Interface substitutions in a nanobody designed against a universal stress protein

The target was a universal stress protein from Burkholderiales, possibly a single domain of it, and the binder was a nanobody of 121 residues.

Target sequence: MFTKIMIPTDGSVLGDIAAAEGIRTAAKLGAEVFFIHVAREYEKSGLGKSISKADYEAAVKVAGEKILHPLELFASEMGVKHKSILGIANHIALAIVREAREYGCDMIFIGSNGCAGWDHVLMGSVSNKVLASAEIPVLVYRLREDELPDDSPNYHESAVFVFPPA

Starting nanobody: QVQLVESGGGLVQAGGSLRLSCAASGYTYPIYFMGWFRQAPGKEREGVAAMNIILGRPLYADSVKGRFTISRDKGKNTVYLQMDSLKPEDTATYYCAALTVGPGGYRKIHWGQGTQVTVSS

Computed backbone of the complex, before any changes:
Amino acid sequence: MFTKIMIPTDGSVLGDIAAAEGIRTAAKLGAEVFFIHVAREYEKSGLGKSISKADYEAAVKVAGEKILHPLELFASEMGVKHKSILGIANHIALAIVREAREYGCDMIFIGSNGCAGWDHVLMGSVSNKVLASAEIPVLVYRLREDELPDDSPNYHESAVFVFPPA
Amino acid sequence: QVQLVESGGGLVQAGGSLRLSCAASGYTYPIYFMGWFRQAPGKEREGVAAMNIILGRPLYADSVKGRFTISRDKGKNTVYLQMDSLKPEDTATYYCAALTVGPGGYRKIHWGQGTQVTVSS
């Protein structure tokens, strides 16, 4: 029986849907949830002269808290015991697997959809790497589009909720 | 099945404000996102603002950040778009959209009929 579920999150539209379903799943199982958001490490050459490491890490903390806080609120509303982990690492999937081991998680609940192209569901590189490296069960939550009617108006469903990263 | 009822459009002078609302009914599966898209004549429909109505997390197009605010009426599947500091380039038909997620993770986008917003200079 699954009792401790790690839910990685990136604050994306599709990632949020997966995280919310992970919380609902944990509620049905009576499981505790461990949210994790991992930001990349400071790269001096990539950021130029406009931001220091200290300023970068402060911004990452603020952004991570904004990503995690709504999930914490929803988990509380659902009566789900939870903890939140904010990490900084260059290899995001390995950090997720390491923290899942550290907290004794017995499942990783992860969305298959990343910030991918507007016209297809892409298994995110993080999800693939977690699946390849995890030693515990991984539930991959997949979002799919309904089939469009042959005579439907031309619209781009994948573009409906795609915004630049915050 | 899913019906989106929009209201609040109209004519306003530049610098003015409008508040749009959209209420969803007839849904069988959970609505995860509701939001607003707009289309000016001769242009492609573009996202304006959206909200994960389960989590309360808003998203904004860069062109409207700081001027527009999306909010929800929790538990009622209703969203509002407060549009402040309106500009003539905000003139468009504004469409409410809702994203439902059914069994097996199938997602579907539902559209309202649109409401006109006209900003005079």

The site on the target comprised a helical face, formed by residues within V13–R24 and K66–E77, and a C-terminal loop region running from R142 to A166. Both chains were numbered sequentially, without an antibody numbering scheme. All structures and effects of substitutions were inferred by computation, and none was measured. Each variant carried one substitution and was compared with the template, the best design up to that point.

The substitution L59Y, in CDR2, was predicted to leave binding essentially unchanged. The leucine had packed against target F163. Tyrosine kept this contact, reached V13, and formed hydrogen bonds to D16 and the G11 backbone, while binder L55 lost touch with P70. The new bonds may only have repaid the cost of displacing water from polar groups. Leucine was retained.

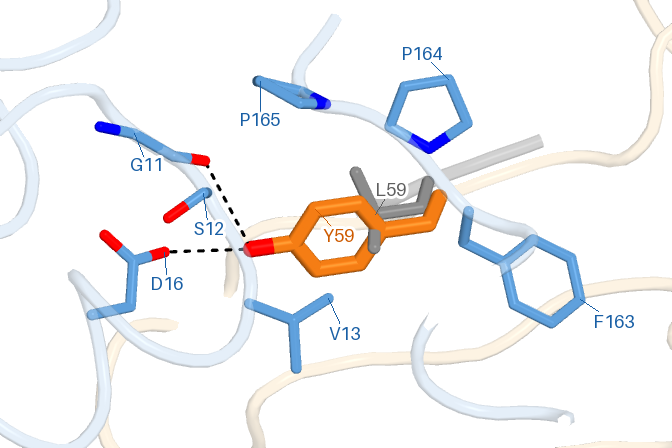
L59Y beside target G11, V13, D16 and F163, with the old side chain gray, the new one orange and target residues blue. Each close-up shows one of several predicted models, with close polar atoms joined by dashes; the text follows the consensus of the predictions, so the two can differ.

With R107W in CDR3, the computed verdict was stabilizing for binding. Arginine had formed a salt bridge with target E145 and a backbone hydrogen bond with R144. Tryptophan gave up the salt bridge but kept the backbone bond, added another to D146, and packed against L143, R144, E145 and V160. A broad ring covering nonpolar surface apparently suited this loop better than a charge pair. This variant became the template.

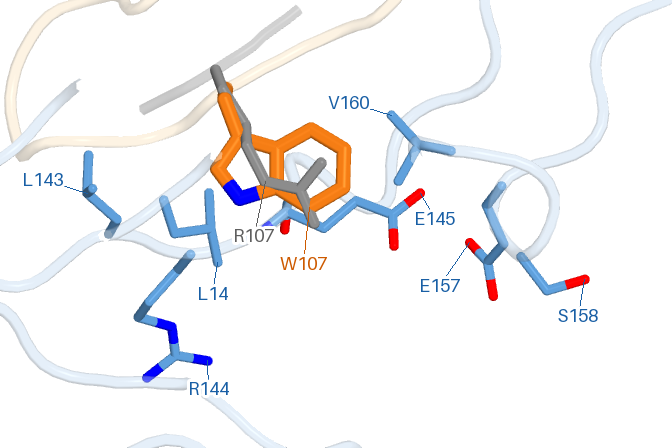
R107W with target L143, R144, E145 and V160.

When R57P was introduced into CDR2, predicted binding weakened sharply. Arginine had paired with target D16, hydrogen-bonded to the backbone of K66 and I67, and packed against I67 and P70. The variant could not be placed reliably on the target. Proline offers neither the charge nor the hydrogen-bond donors of arginine, and may also have distorted the loop. It was discarded.

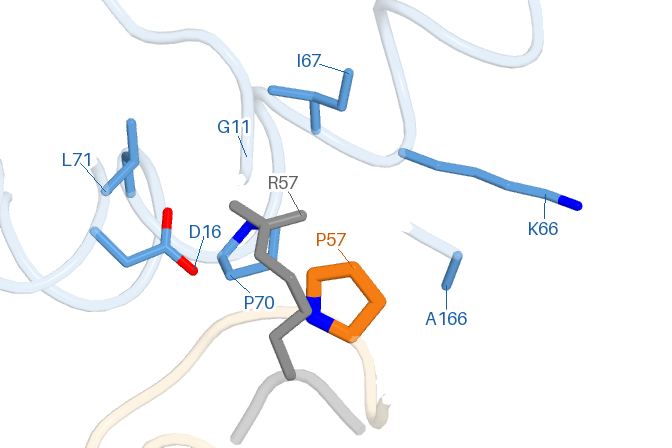
R57P overlaid on the template's pose, near target D16, K66, I67 and P70.

In silico, L55S, also in CDR2, greatly lowered affinity. Leucine had rested against target D16, L71 and F74, between the two helical segments, and no dependable complex emerged with serine. A small polar side chain presumably left this largely hydrophobic patch unfilled, and the template kept L55.

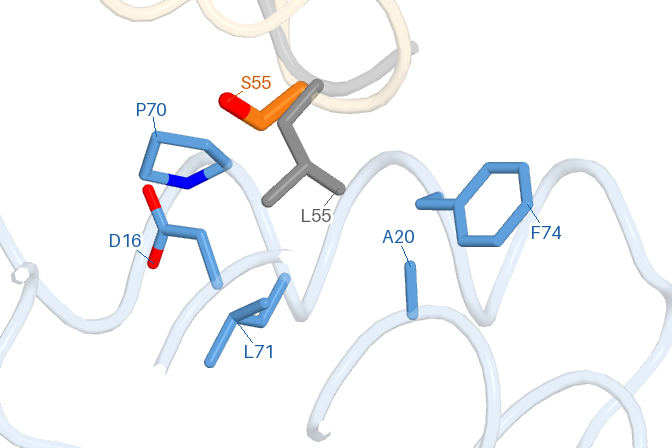
L55S overlaid on the template's pose, near target D16, L71 and F74.

The Y32V form, altered in CDR1, was predicted to perform far worse than the template. Tyrosine had packed on target I17 and E21 and hydrogen-bonded to E21 and R24. Valine, which is shorter and lacks a hydroxyl, left the binding mode uncertain. Whether the ring or its hydrogen bonds mattered more was not resolved, and the substitution was rejected.

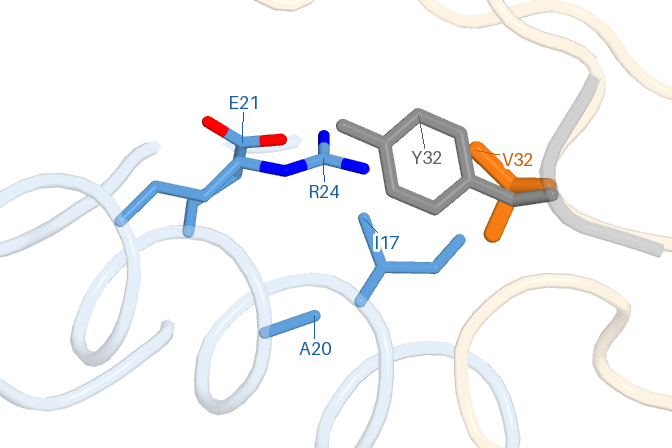
Y32V overlaid on the template's pose, near target I17, E21 and R24.

Following F33N at the next CDR1 position, modelled affinity fell steeply. Phenylalanine had touched target V13 and I17 on the helix and F161 in the loop region, thereby linking the two parts of the site. Asparagine yielded no credible docked structure, probably because a small amide could not cover these nonpolar residues. It was not carried forward.

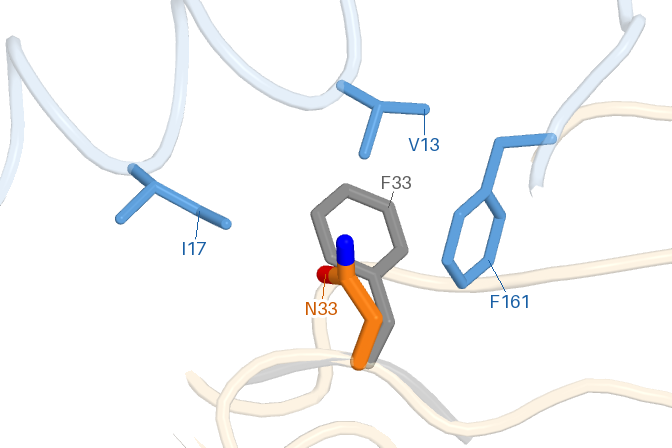
F33N overlaid on the template's pose, near target V13, I17 and F161.

Placing P30E in CDR1 resulted in a predicted improvement in binding. Proline had made no consistent contact, whereas glutamate formed a salt bridge with target R24. Binder Y32 lost its hydrogen bond to that arginine, and L55 gained contact with A20. The new charge pair appeared to outweigh the proximity of the like-charged target E21, although removing proline may also have relaxed the loop. E30 joined W107 in the template.

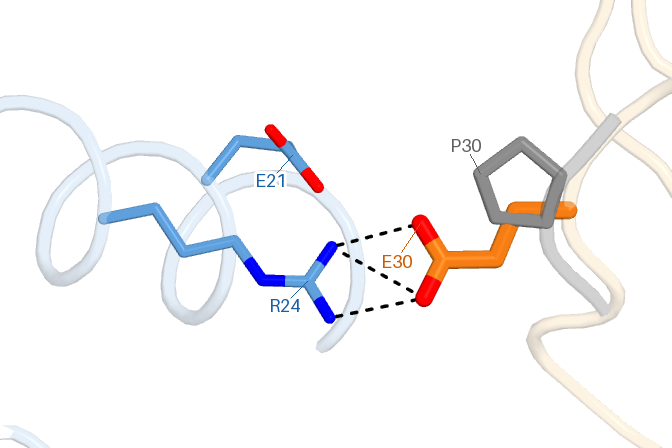
P30E with target E21 and R24.

For F33Y, the modelled effect on binding was stabilizing. Tyrosine preserved the packing of phenylalanine on target V13 and I17, also touched F163, and hydrogen-bonded to the V13 backbone. Binder R57 lost its packing on D16 but kept the salt bridge. Unlike asparagine, tyrosine added polarity without sacrificing the ring, which plausibly explained the gain. Y33 was incorporated into the template.

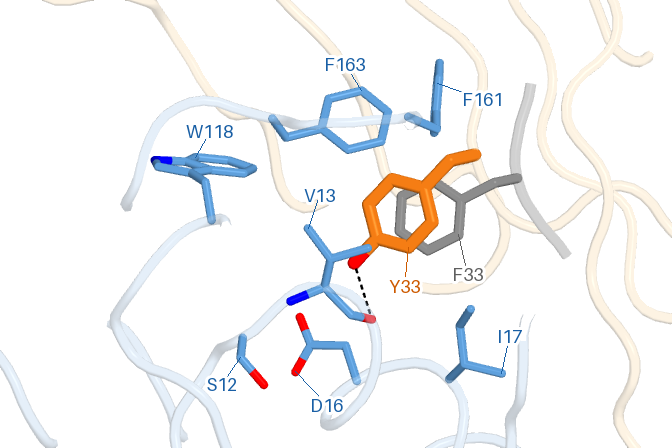
F33Y with target V13, I17 and F163.

When K108N was introduced into CDR3, predicted binding stayed about the same. Lysine had lain against target D146 and D150 without forming a salt bridge. Asparagine touched only D146, and binder I109 lost contact with F161. The positive charge thus seemed to contribute little despite its acidic neighbours. The template was unchanged.

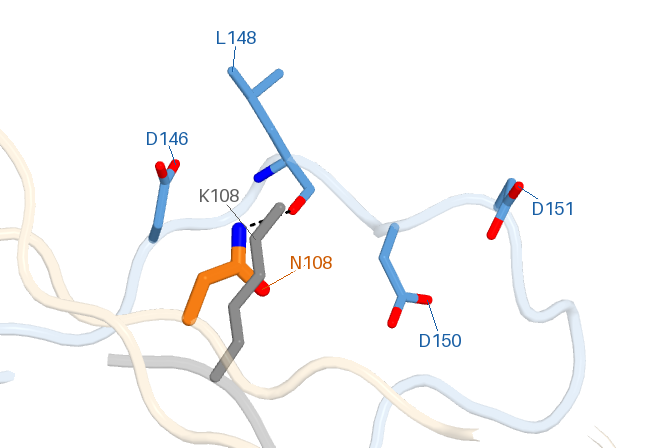
K108N with target D146 and D150.

In silico, A97S at the base of CDR3 did not appreciably alter affinity. Alanine had packed on target F161, whereas serine made no persistent contact, and binder K108 lost touch with D150. The small methyl contact was probably dispensable because other binder residues also surrounded F161. Alanine remained in place.

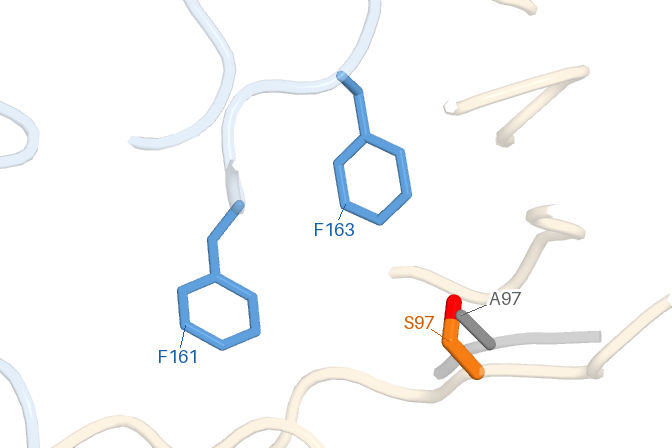
A97S with target F161 and F163.

The L99Y form, also altered in CDR3, performed worse than the template in the prediction. Leucine had packed on target F161, but tyrosine found no stable partner. Binder F37 and I109 lost F161 as well, with I109 shifting to V160, and K108 lost D150. The larger ring may have crowded F161 out of its hydrophobic surroundings, and leucine was kept.

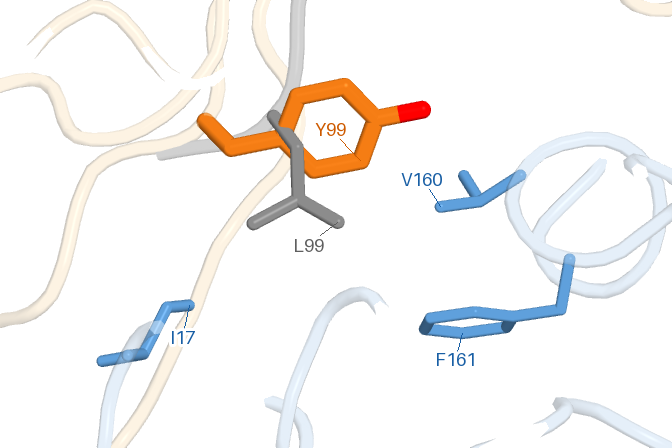
L99Y with target I17, V160 and F161.

Following Y106I in CDR3, computed affinity was maintained. Isoleucine packed on target R144 and D146 as tyrosine had, although binder V101 lost contact with L143. An aromatic ring appeared unnecessary here, but its replacement brought no advantage and was not adopted.

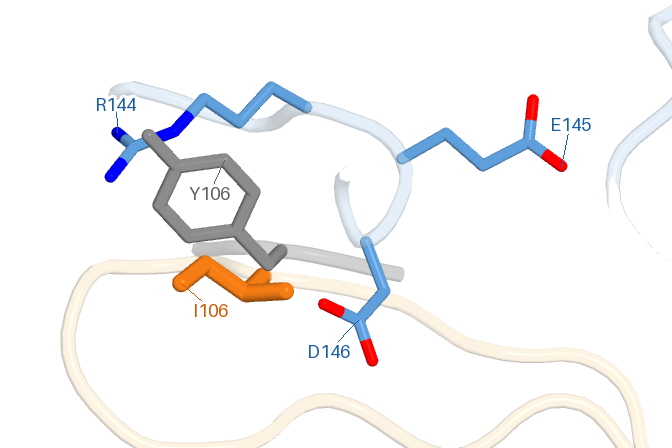
Y106I with target R144 and D146.

Giving the binder Y33H produced no clear change in predicted binding. Histidine still packed on target V13 and I17 but lost the backbone hydrogen bond and the F163 contact. Binder N52 and R57 gained packing on D16, perhaps in compensation, while K108 lost D150. The tyrosine hydrogen bond was therefore not indispensable, and the better-performing residues here seemed to share a ring with a polar group. Y33 was retained.

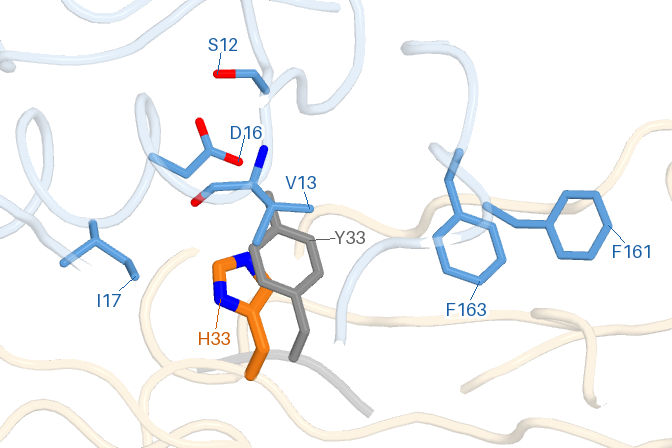
Y33H with target V13, D16, I17 and F163.

For Y106F, the computed verdict was neutral. Phenylalanine reproduced the packing of tyrosine on target R144 and D146, with no changes elsewhere. As with isoleucine, this suggested that general bulk sufficed and the hydroxyl added little. The template kept tyrosine.

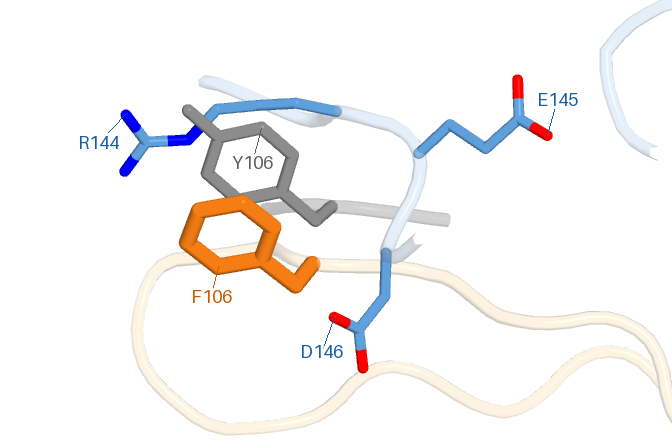
Y106F with target R144 and D146.

When I109S was introduced into CDR3, predicted binding remained much as before. Isoleucine had packed on target F161, whereas serine only grazed D150 and V160, and binder R57 regained packing on D16. Like position 97, this position seemed peripheral to the grip on F161. The substitution was not kept.

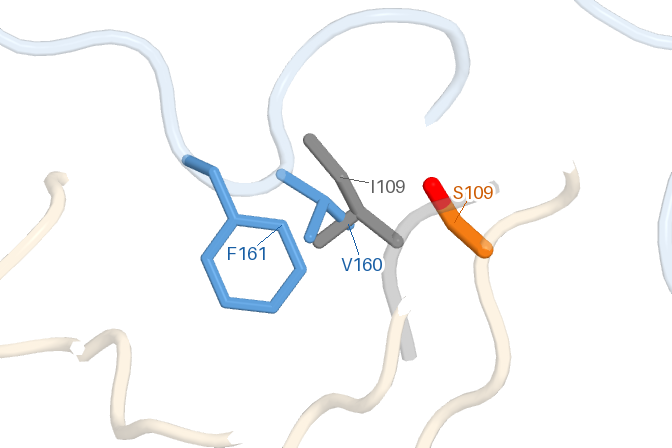
I109S with target V160 and F161.

The best design overall combined P30E, F33Y and R107W. It was predicted to bind far better than the starting nanobody, and its interface was modelled with confidence.

Final nanobody: QVQLVESGGGLVQAGGSLRLSCAASGYTYEIYYMGWFRQAPGKEREGVAAMNIILGRPLYADSVKGRFTISRDKGKNTVYLQMDSLKPEDTATYYCAALTVGPGGYWKIHWGQGTQVTVSS

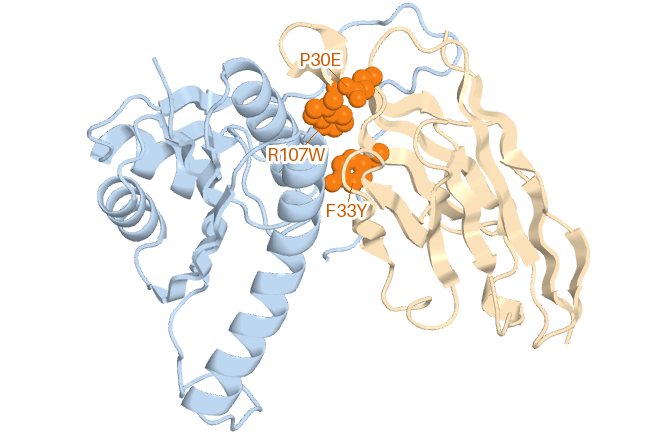
The whole final complex, with the target pale blue, the binder pale orange and side chains that differ from the start as orange spheres.

On the helical face, the predictions favored tyrosine at binder position 32 against target I17 and E21, and a polar aromatic residue, tyrosine or histidine, at 33 over V13 and I17. They also favored a hydrophobic leucine at 55 against L71 and F74, arginine at 57 to engage D16 and the K66–I67 backbone, and glutamate at 30 opposite R24. In the loop region, they favored tryptophan at 107 along L143–D146 and leucine at 99 against F161. Positions 59, 97, 106, 108 and 109 tolerated the replacements tried, without predicted benefit. The changes disfavored were smaller side chains at 32, 33 and 55, proline at 57, and a bulky ring at 99.